Changing an antibody against prephenate dehydrogenase

An aspartate on a helix of the target, a bacterial prephenate dehydrogenase, sat among hydrogen-bonding side chains from the starting antibody Fv. All structures and outcomes here were predicted computationally and were not tested by experiment.

Target: MPHSHLIEQLKENLQLAYRQAIDADAKLDELKKAGHGKFTTIFTQDEGFTSRSNRFGPYVQELADEMTKLPRQGDGLAPALESFVRKLGVLLQTLQAFKSQAK

Starting Fv: VH: EVQLVQSGAEVKKPGESLKISCKGSGYTTFRVYVGWVRQMPGKGLEWMGIINLQFGTTRYSPSFQGQVTISADKSITTAYLQWSSLKASDTAMYYCARRRKLVDGIFDHWGQGTLVTVSS VL: DIVMTQTPLSSPVTLGQPASISCRSSQSLLDEVGNNLLYWLQQRPGQPPRLLIYEADTRFSGVPDRFSGSGAGTDFTLKISRVEAEDVGVYYCMQSLQTPWTFGGGTKVEIK

Here is the predicted structure of the unmutated complex.
Amino acid sequence: MPHSHLIEQLKENLQLAYRQAIDADAKLDELKKAGHGKFTTIFTQDEGFTSRSNRFGPYVQELADEMTKLPRQGDGLAPALESFVRKLGVLLQTLQAFKSQAK
Amino acid sequence: EVQLVQSGAEVKKPGESLKISCKGSGYTTFRVYVGWVRQMPGKGLEWMGIINLQFGTTRYSPSFQGQVTISADKSITTAYLQWSSLKASDTAMYYCARRRKLVDGIFDHWGQGTLVTVSS
Amino acid sequence: DIVMTQTPLSSPVTLGQPASISCRSSQSLLDEVGNNLLYWLQQRPGQPPRLLIYEADTRFSGVPDRFSGSGAGTDFTLKISRVEAEDVGVYYCMQSLQTPWTFGGGTKVEIK
Repeated sequence: MPHSHLIEQLKENLQLAYRQAIDADAKLDELKKAGHGKFTTIFTQDEGFTSRSNRFGPYVQELADEMTKLPRQGDGLAPALESFVRKLGVLLQTLQAFKSQAK
Repeated sequence: EVQLVQSGAEVKKPGESLKISCKGSGYTTFRVYVGWVRQMPGKGLEWMGIINLQFGTTRYSPSFQGQVTISADKSITTAYLQWSSLKASDTAMYYCARRRKLVDGIFDHWGQGTLVTVSS
Repeated sequence: DIVMTQTPLSSPVTLGQPASISCRSSQSLLDEVGNNLLYWLQQRPGQPPRLLIYEADTRFSGVPDRFSGSGAGTDFTLKISRVEAEDVGVYYCMQSLQTPWTFGGGTKVEIK
């Protein structure tokens, strides 16, 4: 299977994103209890995501679903992989920025 | 610390081209957008369009689609608004404004404005 | 396009008295996550606009607490509890629910 090393690395990064999203969503819950419960959608359509949520979990789930479809896309694999890598990168960087700013 | 500094006022004739700039400082291009807003003399605000500084993607108001070009040079955190052929009706003040999501609202910082005067 | 209608067009106010500005949208500004994507801007004479209120009712950093926003769906209000001389200017509502992002026509607040 072409790209199998890259796909395994992406699976590992997705697992990291999943754990970080749990922590980030828990922090959002704390902020909501403290009266700061007005959170808009986290990502925009031009960032590649189709989910529209004020929590990180649904975006990780969107990528998880896309990961399960990659091996079954013959000629469409390269564009799907390129999209996946870009979205995962934006997600991971946003999770890191959120953790640093604690908002 | 966040600043948007626009290029200086312009006096032009109909048919001339023009490119005005909006240089940002105090922020990175990561997940940052710059919008352009027109204010005709004595009139209200009109959204012209927006650019994603990270990816270079644009969205235009239908009223301005094909009338202007929005672009950016992210290496210097600068957005541009450009006309290929100015009209007298382009006489207006033009503002740039920064957008970031999640916390600070939509247009949290504005440039000082660029007055463009187009007359024969 | 979402049409934004502001009233009044002009609001002359005695210093220290309240002012109230209405914004009505042609469709609900409520997004999928329960936020009203409605914003209030202030433009003082000769200055660029500045953000006052975001998401209908949340004050932006550095905005005095005499400014408050309220409303939901299609009807929104900006209130100034006690107008000061520095509050003279034009106030705009704006929506970001869908492109093109649109502004209300503006309300001029002035001291009489």

Antibody residues are marked HC (heavy chain) or LC (light chain) and numbered sequentially along each chain. Unmarked residues, including that aspartate, Asp46, are the target's. Each mutant was compared with the working design, the best so far.

The first mutant put tryptophan in place of both HC Phe55 and LC Asn35, and serine in place of HC Lys101. The phenylalanine had rested against Arg86 and Val90, while the asparagine and lysine hydrogen-bonded to the backbone of Phe39 and Thr41, respectively. It ranked far worse and could not be placed confidently. The bulky rings may have crowded the interface.

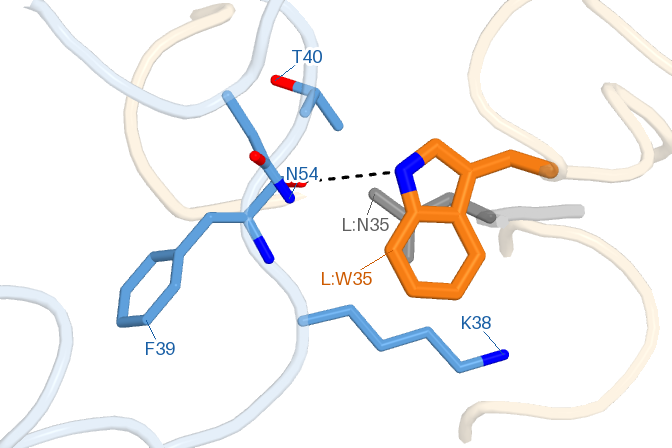
Tryptophan (orange) in place of LC Asn35 (gray), with target residues Lys38, Phe39 and Thr40 (blue). Only one of the repeated predictions is pictured each time, with dashes for its possible hydrogen bonds; a bond that most other predictions lack is treated as absent in the text.

Next came glutamine in place of HC Arg100, isoleucine in place of HC Asp104 and alanine in place of HC Ile106, none previously in steady contact. Predicted affinity fell. The replacements made no lasting contacts either, leaving the loss unexplained.

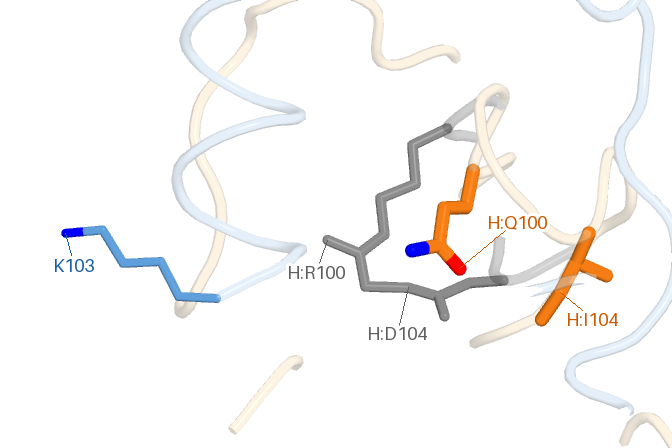
Glutamine and isoleucine in place of HC Arg100 and HC Asp104, with target Lys103.

HC Arg31 formed a salt bridge with Glu47, hydrogen-bonded to the Ile42 backbone and lay against Phe43 and Thr94. Glutamate in its place came with aspartate in place of HC Asn52 (bonded to Asp46), alanine in place of LC Val33 (against Thr40, Thr41, Ser53 and Asn54) and serine in place of LC Thr58 (grazing Lys38). These changes were predicted to impair binding severely. No reliable arrangement emerged, plausibly because Asp46 and Glu47 repelled the new acids.

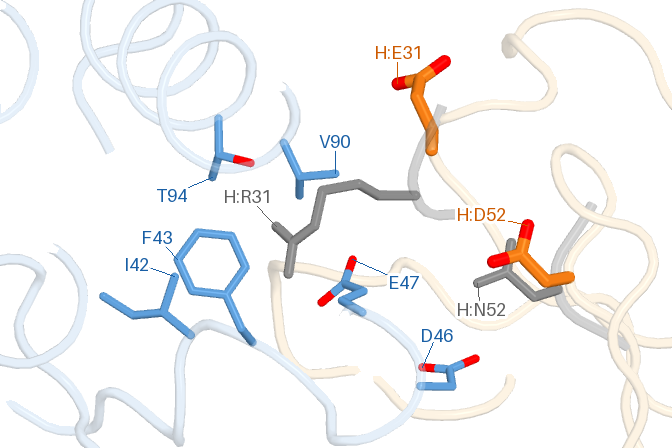
Glutamate and aspartate in place of HC Arg31 and HC Asn52, overlaid on the earlier pose near Asp46 and Glu47.

Histidine in place of HC Asn52, the Asp46 partner, was combined with lysine in place of HC Arg100, leucine in place of HC Val103 and glutamine in place of LC Glu55. The arginine and valine had lacked steady contacts, and the glutamate only brushed Lys38 and Thr40. This mutant ranked better and became the working design. HC Leu103 nestled against Phe39 and Phe98, with its backbone hydrogen-bonded to Thr40. HC His52 bonded to Glu47, LC Gln55 bonded to Lys38, and HC Arg59 gained a salt bridge with Asp46. Covering aromatic rings with leucine probably helped, although no change was isolated.

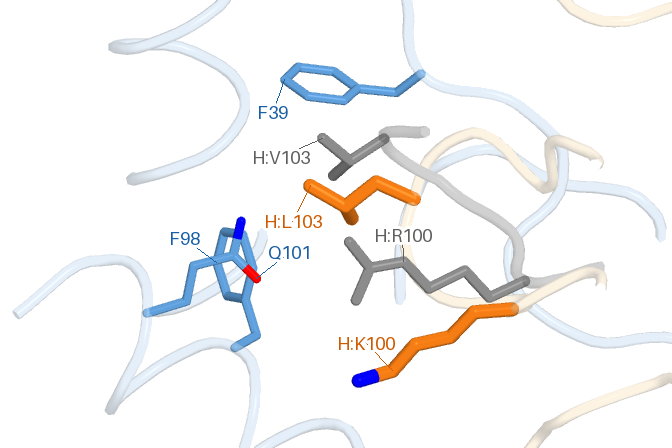
Leucine and lysine in place of HC Val103 and HC Arg100, with Phe39, Phe98 and the old binder overlaid on the new pose.

Threonine in place of LC Ser96, which had no steady contact, left the ranking about the same and was not kept. The threonine found no partner either.

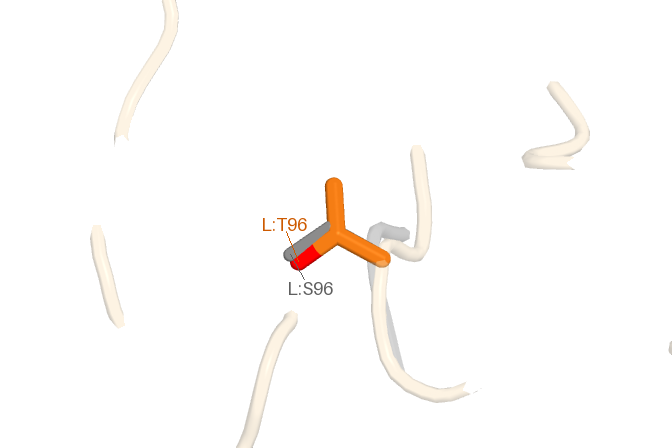
Threonine in place of LC Ser96, with no target residue close enough to draw.

With tyrosine in place of LC Thr58, which grazed Lys38, predicted affinity held level, so threonine stayed. The ring reached Gly37 and Lys38 and hydrogen-bonded to the latter's backbone, contacts that perhaps only repaid the cost of displacing water.

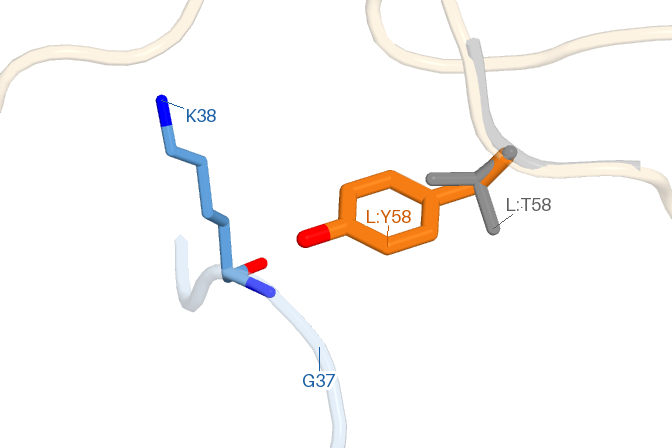
Tyrosine in place of LC Thr58, beside Gly37 and Lys38.

Another mutant carried threonine in place of HC Arg31, asparagine in place of HC Tyr33, histidine in place of HC Phe55 and serine in place of LC Asn35. The tyrosine had hydrogen-bonded to Thr44 and Asp46, and the others' partners included Glu47, Val90 and Phe39. Predicted affinity fell sharply. The antibody had no dependable placement, probably because so many interactions were disturbed together.

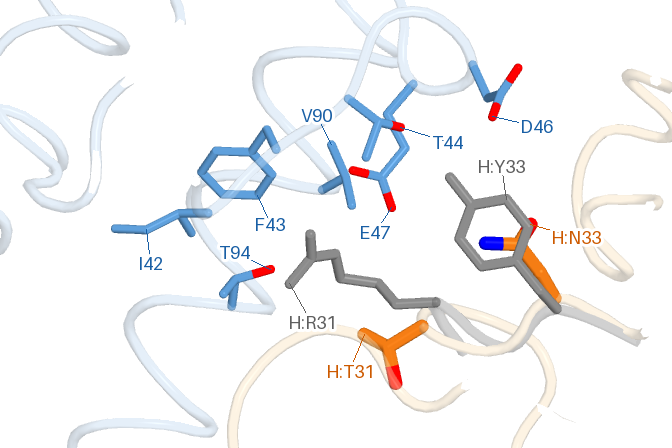
Threonine and asparagine in place of HC Arg31 and HC Tyr33, overlaid on the earlier pose near Thr44, Asp46 and Glu47.

Aspartate in place of HC Phe55 (against Glu47, Arg86 and Val90) accompanied lysine in place of HC Arg59 (paired with Asp46) and serine in place of HC Asp104 (brushing Thr40). The combination was predicted to destabilize the complex greatly. None of the newcomers held a contact, and HC Tyr33 and HC His52 lost hydrogen bonds. New salt bridges from HC Lys101 to Asp46 and Glu47 apparently could not compensate.

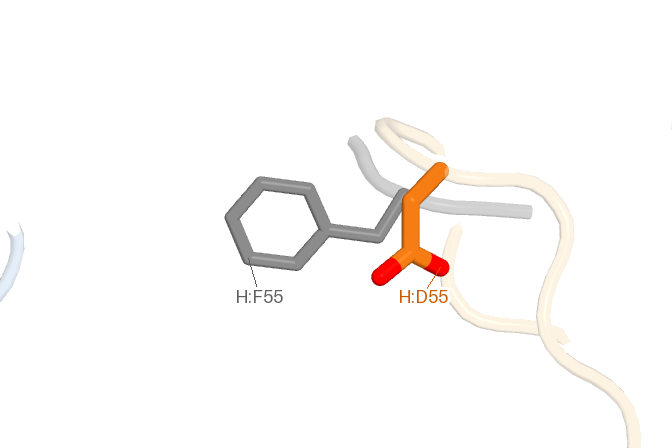
Aspartate in place of HC Phe55, with the old binder overlaid on the new pose and no target residue close enough to draw.

Methionine in place of HC Arg31 and lysine in place of HC His52 altered partners of Glu47. The same mutant had glutamine in place of HC Arg59 and isoleucine in place of LC Gln55, partners of Asp46 and Lys38. It ranked far worse, without a trustworthy pose. Losing the arginines' salt bridges was a plausible cause.

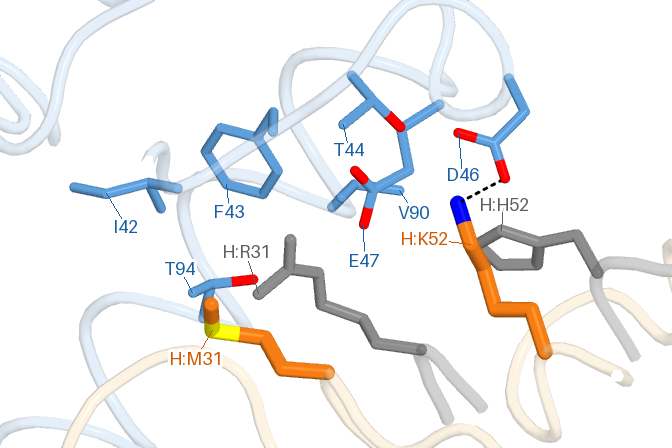
Methionine and lysine in place of HC Arg31 and HC His52, near Ile42, Asp46 and Glu47.

Tyrosine in place of HC Phe55 added a hydroxyl to the ring lying against Glu47, Arg86 and Val90. This was predicted to impair binding. The ring left Val90, and HC Arg59 lost its salt bridge, suggesting that this spot preferred a wholly nonpolar ring.

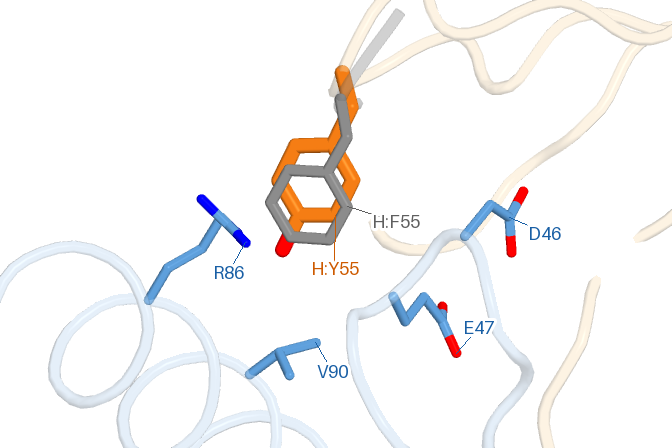
Tyrosine in place of HC Phe55, with Asp46, Glu47, Arg86 and Val90.

HC Arg99 made no steady contact. With tyrosine in its place, predicted affinity rose, and the change was carried forward. The tyrosine had no regular partner either, but HC Leu103 reached Leu28, HC Lys101 gained a hydrogen bond to Thr41, and HC Arg31 shifted its packing from Thr94 to Glu47. The benefit may have come indirectly, through loop shape.

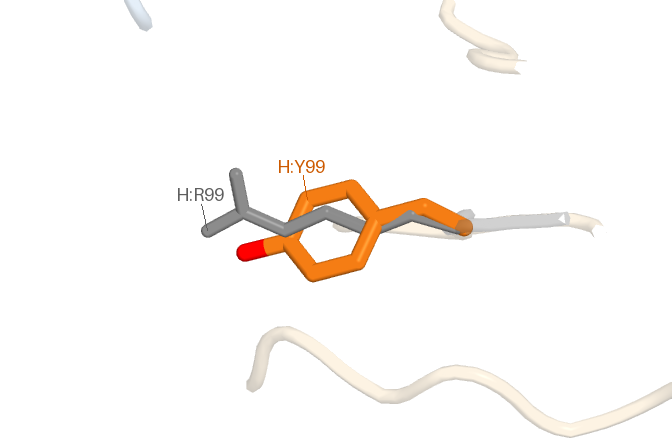
Tyrosine in place of HC Arg99, with no target residue close enough to draw.

Leucine in place of LC Asn35, which bonded to the Phe39 backbone, ranked about equally and was not adopted. It lay along Lys38, Phe39 and Thr40, seemingly an even trade of hydrogen bonding for packing.

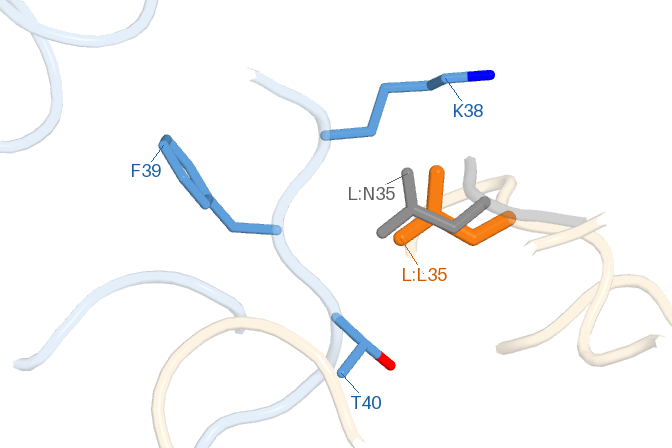
Leucine in place of LC Asn35, beside Lys38, Phe39 and Thr40.

Valine in place of HC Asp104, which brushed Lys38 and Thr40, came with tyrosine in place of HC Ile106 and aspartate in place of LC Thr99, neither in steady contact. The set was predicted to stabilize the complex and entered the working design. Of the new residues, only valine even skimmed the target. However, HC Arg31 returned to Thr94, HC Thr57 bonded to the Asp46 backbone and LC Asn35 leaned on Lys38, again suggesting an indirect effect.

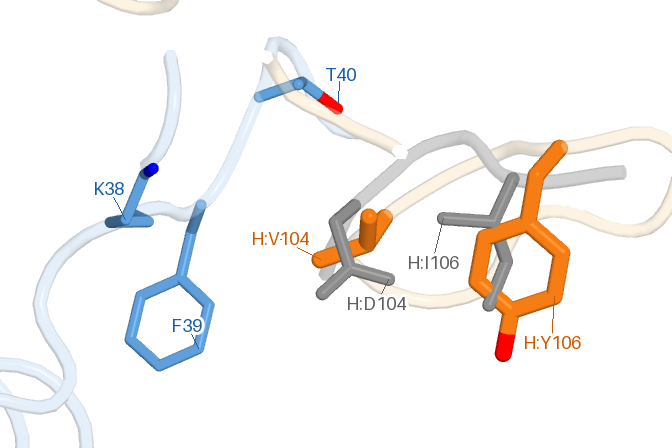
Valine and tyrosine in place of HC Asp104 and HC Ile106, with Lys38, Phe39 and Thr40.

Tryptophan in place of LC Gln55, which hydrogen-bonded to Lys38, ranked worse. The ring covered Lys38, Phe39 and Thr40, but that apparently did not repay the lost hydrogen bonds and LC Val33's lost contact with Thr40.

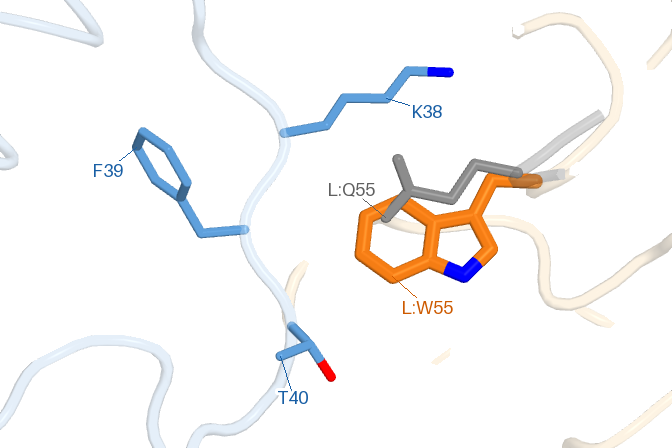
Tryptophan in place of LC Gln55, against Lys38, Phe39 and Thr40.

The same tryptophan was then joined by tyrosine in place of HC Phe30 (against Gln93 and Thr94) and arginine in place of HC Tyr33 (bonded to Thr44 and Asp46). Predicted affinity fell. The new tyrosine hydrogen-bonded to Thr94 and the arginine formed salt bridges with Asp46 and Glu47, while HC Arg31 left Thr94. Because the tryptophan was unfavorable alone, it may have accounted for the loss.

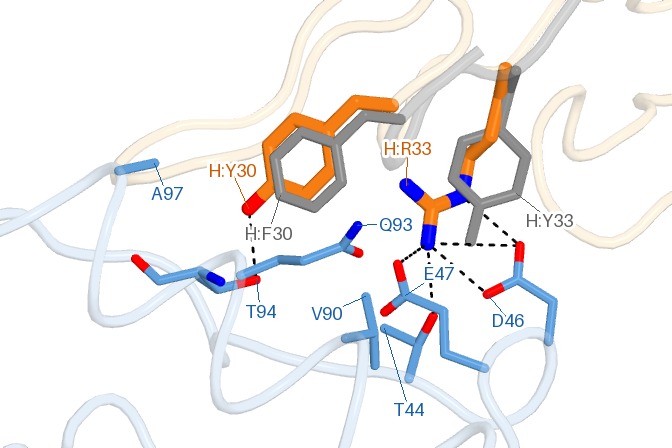
Tyrosine and arginine in place of HC Phe30 and HC Tyr33, with Asp46, Glu47, Gln93 and Thr94.

Valine in place of HC Arg31 and serine in place of HC Tyr33, partners of Glu47 and Asp46, came with glutamine in place of HC Val104, which skimmed Lys38 to Thr40. This mutant ranked far worse. Glutamine bonded to the His36 backbone, but valine and serine scarcely reached the target, probably being too short to replace the old contacts.

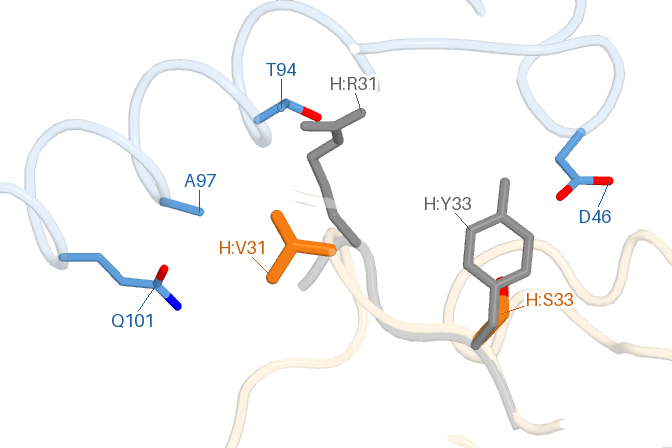
Valine and serine in place of HC Arg31 and HC Tyr33, with Asp46, Thr94, Ala97 and the old binder overlaid on the new pose.

The best design ranked far better than the start. It carried His52, Tyr99, Lys100, Leu103, Val104 and Tyr106 on HC, and Gln55 and Asp99 on LC.

Final Fv: VH: EVQLVQSGAEVKKPGESLKISCKGSGYTTFRVYVGWVRQMPGKGLEWMGIIHLQFGTTRYSPSFQGQVTISADKSITTAYLQWSSLKASDTAMYYCARYKKLLVGYFDHWGQGTLVTVSS VL: DIVMTQTPLSSPVTLGQPASISCRSSQSLLDEVGNNLLYWLQQRPGQPPRLLIYQADTRFSGVPDRFSGSGAGTDFTLKISRVEAEDVGVYYCMQSLQDPWTFGGGTKVEIK

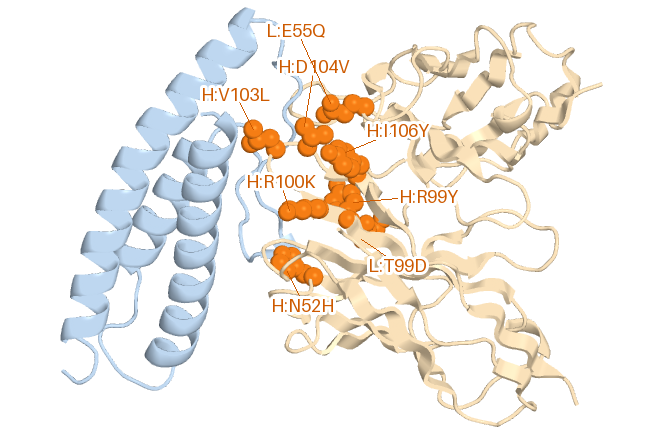
The final complex, with the target pale blue, the antibody pale orange and changed side chains as orange spheres.

The predictions favored surrounding Asp46 and Glu47 with positive or hydrogen-bonding side chains: HC Arg31, HC Tyr33, HC His52 and HC Arg59. They also favored nonpolar packing, with HC Phe55 on Val90 and HC Leu103 among Leu28, Phe39, Ile42 and Phe98, and a polar LC Gln55 bonded to Lys38. Changes in the third HC loop accompanied every gain, even without direct contact.

They disfavored tyrosine at HC position 55 and tryptophan at LC position 55. Mutants that replaced HC Arg31 or put acids near Asp46 and Glu47 always ranked far worse, although each included other changes. Extra contacts around Lys38 were not enough by themselves to raise predicted affinity.